Scientist: What is the starting design, and how does it sit on its target?

Colleague: It is a nanobody against the polyketide-8 synthase acyl carrier protein from Pseudonocardiaceae. Structures and binding effects here all come from computation, with nothing measured.

Scientist: These are the sequences, numbered sequentially rather than by an antibody scheme.

Target: MNALVAERSDEIKQLVCRVLEVDAEQVSETDLFIDDLEADSMKMIELLAHLEIEFDVEIDEDELARLVNLRGVYEVLSAALDA

Starting binder: QVQLQESGGGLVQAGGSLRLSCAASGTISSIRVSGWYRQAPGKEREFVAAIDIERITLYADSVKGRFTISRDNAKNTVYLQMNSLKPEDTAVYYCAVIVIYGPYFDSEDYWGQGTQVTVSS

In silico complex, binder last:
């Protein structure tokens, strides 16, 4: 995990959950945003936009498929920041 | 703040087409995501389609292959081309946009007032 992502991991969790309108206290790293947490599909595109702006990165469309749970968010961000 | 003006709804026979438009005005430079939802009487509002600044599109399964979302950034207008319409597509269609103000996941959603689409059999 990239050091910046690890340092801000709790903050990232809280912000992701706010965007997706889910309760952070009931979210594991592996709960699926859409299937398990009933997140809105438009909110997934919103989340991508927030992550790119917050971390000043461009996330490859091929990586979008990994933005399905919180672990995926950490992994995709780490890969984008390490590149 | 952002103002949304929807147009293009109406009555159409099954198999027909309509093109919905949603023109945005105001402080529009930060609009990052635009999309359409719909709500039929007695049903919950459901997602139809969304577009990120001309890069990614998503569609509900029920409309894939029939509906196309697009965006004209010069006019700050998002479109929904609806082909092969079915009576089941009858609903009020709502435009929505998401403005992202900057870091810290600071954003705001704006919604249109809706436009009626009625598909007769």
């Amino acid at each position: 995990m990239n050091a910046l992502v690890a340092e801000r991991s709790d903050e990232i969790k809280q912000l992701v959950c706010r965007v997706l309108e889910v309760d952070a206290e009931q979210v594991s790293e592996t709960d699926l945003f859409i299937d398990d947490l009933e997140a809105d599909s438009m909110k997934m595109i919103e989340l991508l936009a927030h992550l790119e702006i917050e971390f000043d990165v461009e996330i490859d469309e091929d990586e979008l498929a990994r933005l399905v749970n919180l672990r995926g968010v950490y992994e995709v961000l780490s890969a984008a920041l390490d590149a | 703040q952002v103002q949304l003006q929807e147009s293009g709804g109406g009555l159409v026979q099954a198999g027909g087409s309509l093109r919905l438009s949603c023109a945005a005005s105001g402080t529009i430079s930060s609009i990052r995501v635009s999309g359409w939802y719909r709500q039929a009487p007695g049903k919950e509002r459901e997602f139809v389609a969304a577009i990120d600044i001309e890069r990614i599109t998503l569609y509900a399964d029920s409309v894939k292959g029939r509906f196309t979302i697009s965006r004209d950034n010069a006019k700050n207008t998002v479109y929904l081309q609806m082909n092969s319409l079915k009576p089941e597509d009858t609903a009020v269609y709502y435009c929505a946009v998401i403005v992202i103000y900057g870091p810290y996941f600071d954003s705001e959603d704006y919604w249109g007032q809706g436009t009626q689409v009625t598909v007769s059999s």

Colleague: The binder lies mostly against helices. Its Val33, Tyr37, Phe47, Ala50 and Ile98 surround the target's Met42. In CDR3, Ile100 rests on the target's Ala49, His50 and Ile53, while Phe105 meets its Leu15, His50 and Glu54.

Scientist: What does E54R do in CDR2?

Colleague: It is predicted to strengthen binding and becomes the running best. The binder's Glu54 has no steady contact, whereas arginine forms a salt bridge with the target's Glu52 and a hydrogen bond to its Ile59 backbone. Positive charge probably suits this acidic patch.

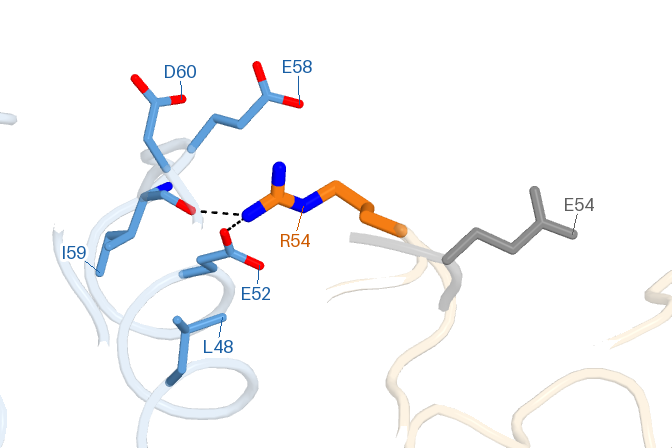
E54R beside target Glu52, Glu58 and Ile59, with the old side chain gray, the new one orange and target residues blue. Each close-up shows one of several predicted models, with close polar atoms joined by dashes; the text follows the consensus of the predictions, so the two can differ.

Scientist: And R32K+I98V?

Colleague: The pair scores above the running best and replaces it. Lys32 in CDR1 keeps arginine's contact with target Ile53. Val98 in CDR3 holds target Glu46 but leaves Met42, and the binder's Phe105 gains the target's Val16, Leu47 and Leu51. CDR3 may settle better, though neither mutation can be credited alone.

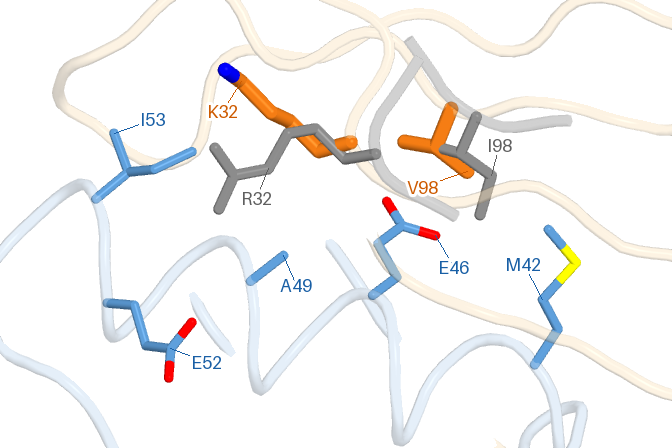
R32K+I98V with target Met42, Glu46 and Ile53.

Scientist: What about D52Y+Y104G?

Colleague: Predicted binding is about unchanged, so the running best stays. The binder's Asp52 touches target Ile45 and sits near the like-charged Glu52. Tyrosine adds packing on Leu48, Ala49 and Glu52, and hydrogen-bonds to that glutamate. Gly104, however, loses a backbone bond to target Arg18, so gains and losses may cancel.

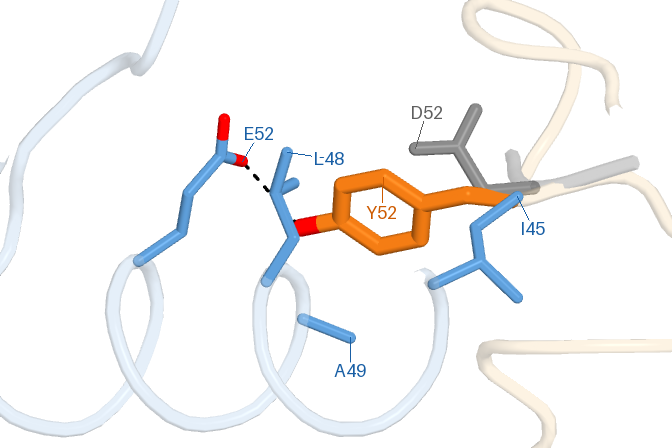
D52Y with target Ile45, Leu48, Ala49 and Glu52.

Scientist: How does G35D fare?

Colleague: It is predicted to weaken binding greatly. Gly35 in CDR1 just grazes target Met42, and with aspartate no reliable pose emerges. There may be no room for a side chain, especially a charged one.

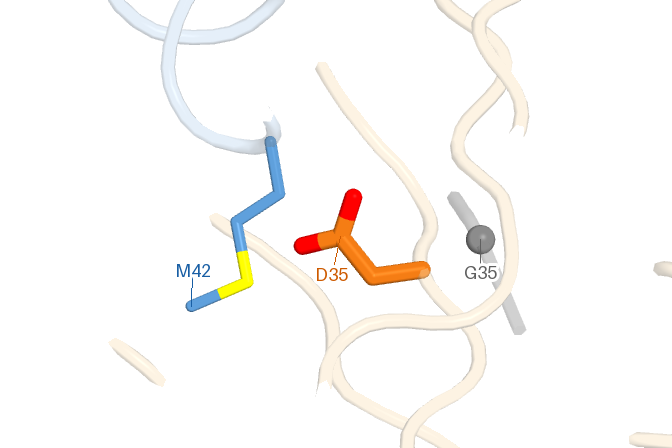
G35D beside target Met42.

Scientist: And I51L+F105Y?

Colleague: That design scores below the running best. Binder position 51 skims target Ile45 either way. Phe105 nestles among the target's Leu15, Val16, Val19, Leu47 and Leu51, but tyrosine only brushes His50 and Glu54. Its hydroxyl plausibly fits that greasy pocket poorly, though I51L may contribute.

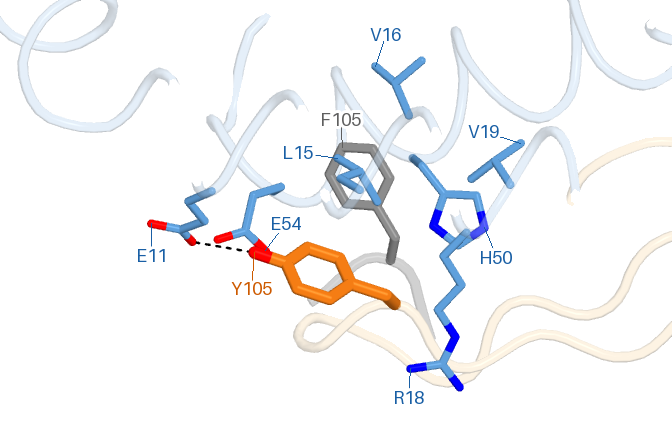
F105Y with target Leu15, Val16, Val19, His50 and Glu54.

Scientist: What happens with I100Q?

Colleague: It is predicted to destabilize the complex severely. Isoleucine covers the target's Ala49, His50 and Ile53, while glutamine yields no dependable pose. A polar amide seems a poor substitute on this largely nonpolar surface.

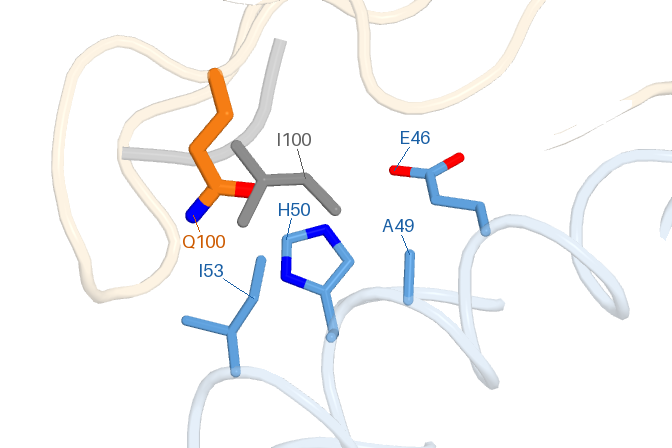
I100Q with target Ala49, His50 and Ile53.

Scientist: What does R54K do?

Colleague: It scores level with the running best, so arginine stays. Lysine preserves both the salt bridge to target Glu52 and the bond to the Ile59 backbone, suggesting either long, positive side chain serves.

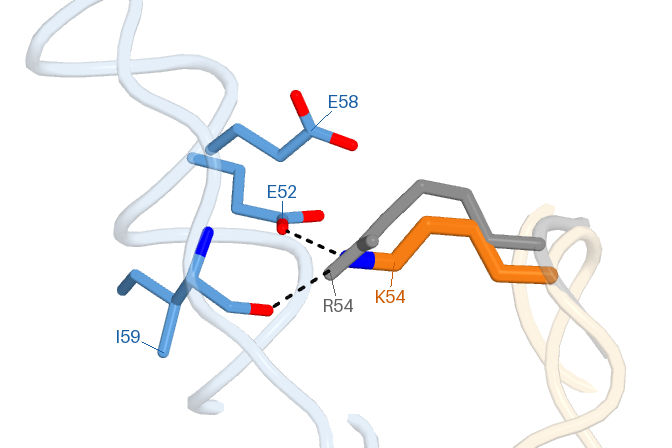
R54K with target Glu52, Glu58 and Ile59.

Scientist: And I56V, also in CDR2?

Colleague: Predicted binding hardly moves, and isoleucine stays. Valine keeps its contacts with the target's Leu48 and Glu61 and adds Ile45, so the slightly smaller branched residue appears tolerated.

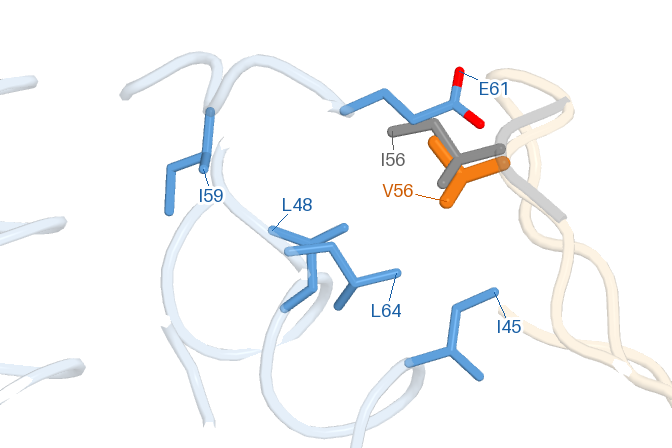
I56V with target Ile45, Leu48 and Glu61.

Scientist: How about I100T+Y104L?

Colleague: This design is predicted to bind far more weakly, and its pose is uncertain. Threonine puts a smaller, polar residue where isoleucine meets target Ala49 and Ile53. That echoes I100Q, but replacing the binder's Tyr104 could also matter.

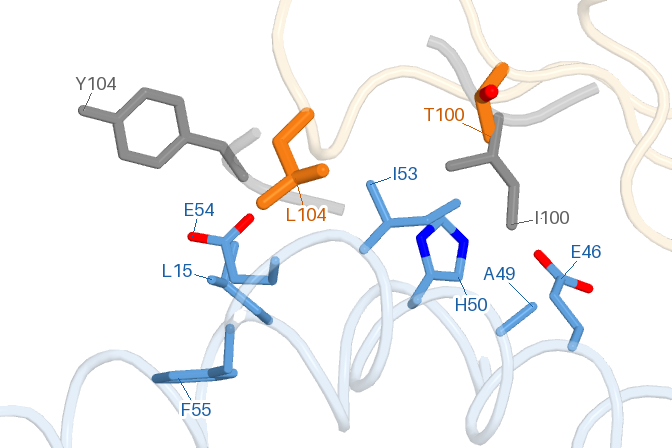
I100T+Y104L laid onto the earlier design's pose, with target Ala49, His50, Ile53 and Glu54.

Scientist: What comes of I56W+Y104N?

Colleague: Together they are predicted to diminish binding. Tryptophan adds the target's Asp60 and Leu64, and asparagine retains the backbone bonds to its Arg18 and Glu54. Yet the binder's Phe105 loses target Val16 and Leu47, so new contacts may come at that pocket's expense.

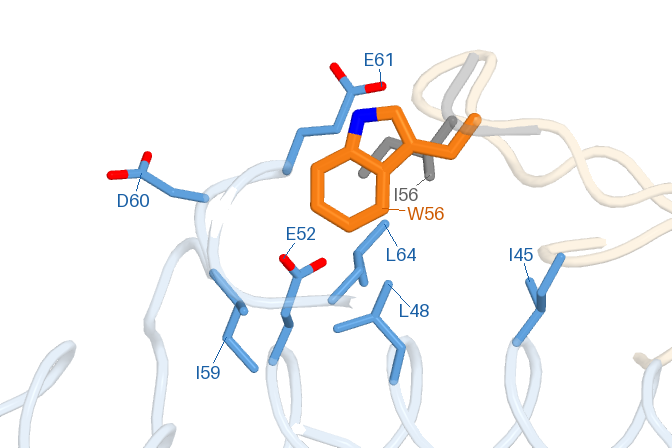
I56W with target Leu48, Asp60, Glu61 and Leu64.

Scientist: And Y104E alone?

Colleague: It scores below the running best. The backbone bond to target Glu54 survives, but the one to Arg18 goes, and the binder's Phe105 again loses Val16 and Leu47. Tyrosine may help shape the loop, and negative charge may be unwelcome near the target's glutamates.

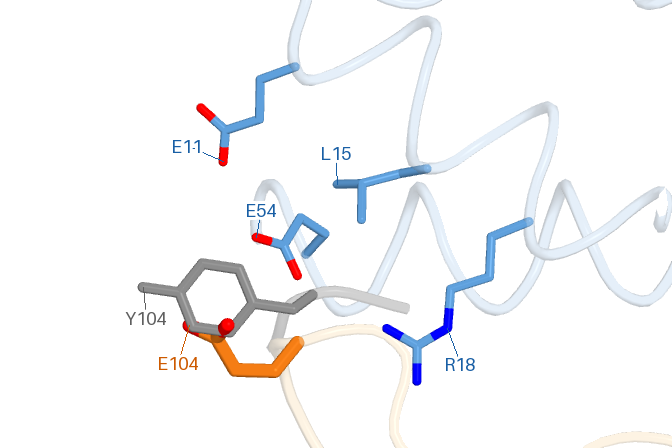
Y104E with target Glu11, Arg18 and Glu54.

Scientist: What about G35L+R54T?

Colleague: Predicted binding weakens sharply, and no trustworthy pose remains. Leucine could crowd target Met42, while threonine lacks the charge and reach to pair with target Glu52. Either or both could be responsible.

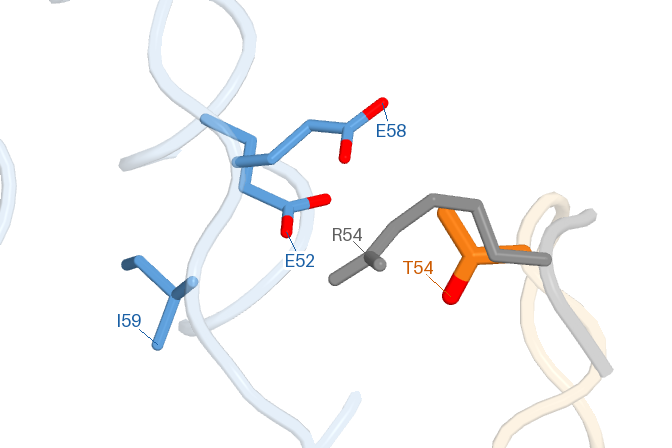
R54T laid onto the earlier design's pose, with target Glu52, Glu58 and Ile59.

Scientist: How does I100V compare?

Colleague: It falls far below the running best in score. Valine keeps the target's His50 and Ile53 but misses Ala49, and the binder's Phe105 loses Val16. Being nonpolar is apparently not enough here, and isoleucine's length seems to matter too.

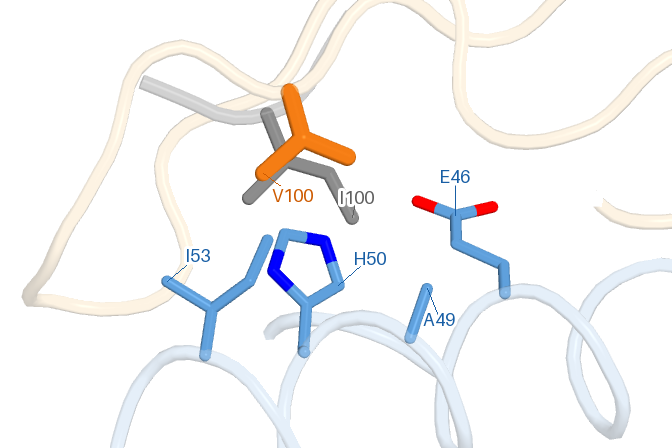
I100V with target Ala49, His50 and Ile53.

Scientist: And I56L+Y104M?

Colleague: The pair is predicted to destabilize the complex. Leucine trades target Leu48 for Leu64, and methionine lacks the backbone bond to Arg18. The binder's Asp106 gains a salt bridge to that arginine, but this apparently cannot offset Phe105 leaving the target's Leu15, Val16 and Val19.

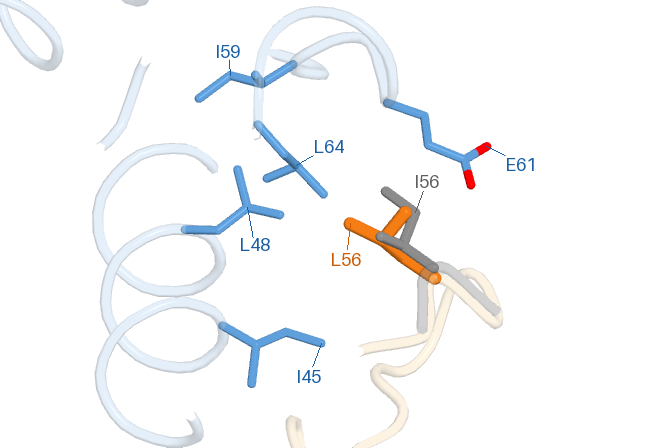
I56L with target Leu48, Glu61 and Leu64.

Scientist: What does L58Y do in CDR2?

Colleague: It is predicted to weaken binding. Leucine rests on target Ser41, whereas tyrosine moves to Ile45, and the binder's Asp52 and Ile56 lose their packing on Ile45 and Leu48. The larger ring may nudge the loop out of place.

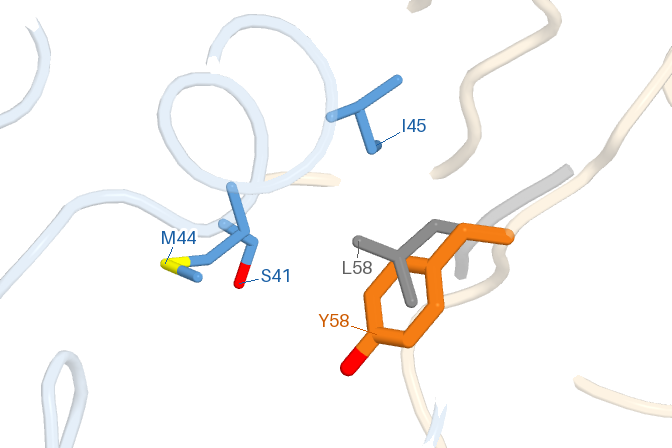
L58Y with target Ser41, Met44 and Ile45.

Scientist: And L58G?

Colleague: That is predicted to boost binding, making it the running best. Glycine scarcely reaches target Ser41, but the binder's Val33, Phe47 and Ala50 gain packing on the target's Glu46, Asp40 and Met42, respectively. Less bulk may let the surfaces close up, despite some contacts lost elsewhere.

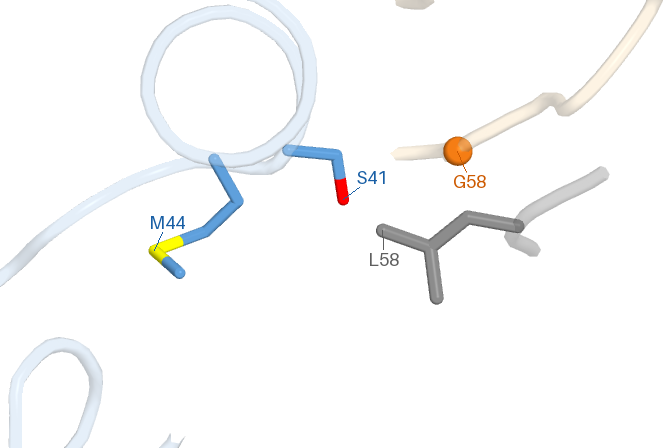
L58G with target Ser41 and Met44.

Scientist: What about V33I+S34F in CDR1?

Colleague: This design scores far below the running best. Isoleucine meets target Met42, Ile45 and Glu46 as valine does, and position 34 still only grazes Met42. The binder's Lys32 loses target Ile53 and its Phe105 loses Phe55, but the contacts hardly explain so large a drop.

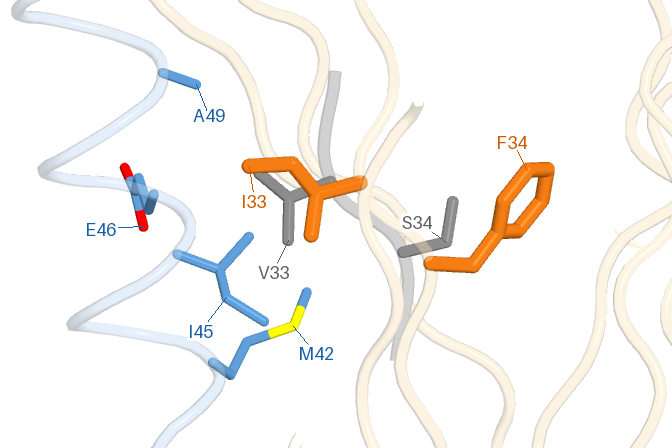
V33I+S34F with target Met42, Ile45 and Glu46.

Scientist: How does D52Y+P103G fare?

Colleague: It is predicted to bind more weakly. Tyr52 again spreads over the target helix and bonds to its Glu52, while position 103 remains at the fringe of target Glu54. The binder's Arg54 loses its bond to Ile59, and Phe105 loses His50. Swapping rigid proline for glycine may loosen CDR3.

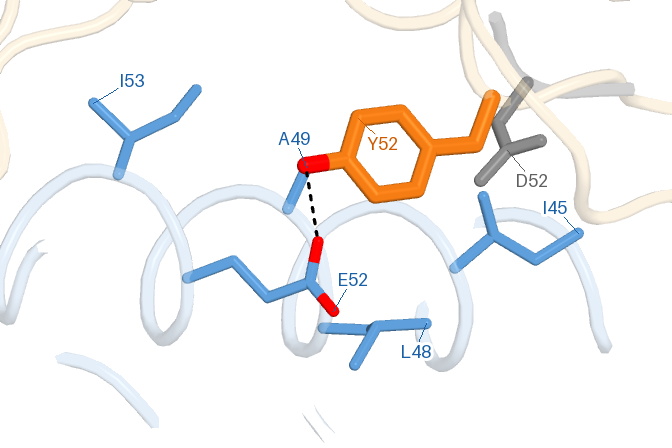
D52Y with target Ile45, Leu48, Ala49, Glu52 and Ile53.

Scientist: And D52Y+R55G?

Colleague: This pair is predicted to stabilize the complex and becomes the running best. Tyr52 extends aspartate's Ile45 contact to the target's Leu48, Ala49 and Glu52, hydrogen-bonding to the last. Position 55 has no steady contact either way, but the binder's Arg54 now packs against target Glu52 and Glu58. Glycine may help CDR2 accommodate the ring, though neither mutation is tested alone.

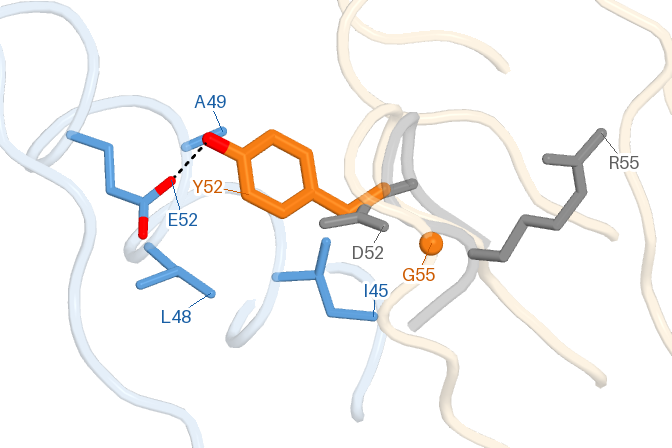
D52Y+R55G with target Ile45, Leu48, Ala49 and Glu52.

Scientist: Which design is best overall?

Colleague: The one carrying R32K+D52Y+E54R+R55G+L58G+I98V. It is predicted to bind far more tightly than the start, with a confidently modelled interface.

Final binder: QVQLQESGGGLVQAGGSLRLSCAASGTISSIKVSGWYRQAPGKEREFVAAIYIRGITGYADSVKGRFTISRDNAKNTVYLQMNSLKPEDTAVYYCAVVVIYGPYFDSEDYWGQGTQVTVSS

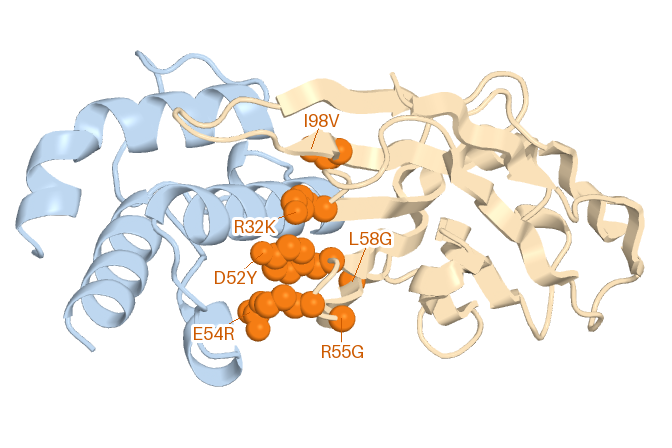
The final complex, target pale blue and binder pale orange, with side chains that differ from the start as orange spheres.

Scientist: So what does this target want from a binder?

Colleague: The predictions favor nonpolar packing along its helices, with positive charge at the acidic edge. On the binder, that means Ile100 against target Ala49, His50 and Ile53, Phe105 near target Leu15, and arginine or lysine at 54 facing target Glu52. The binder's Val33, Tyr37, Phe47 and Ala50 cradle target Met42, with glycine preferred at 35 and 58. Tyr52 covers the helix from Ile45 to Glu52, but comes out ahead only alongside Gly55.

The predictions argue against shorter or polar residues at binder position 100, aspartate at 35, tyrosine at 58 and glutamate at 104. Less certainly, since these come from paired mutations, they discourage a hydroxyl at 105, extra bulk at 33 to 35, and giving up Pro103.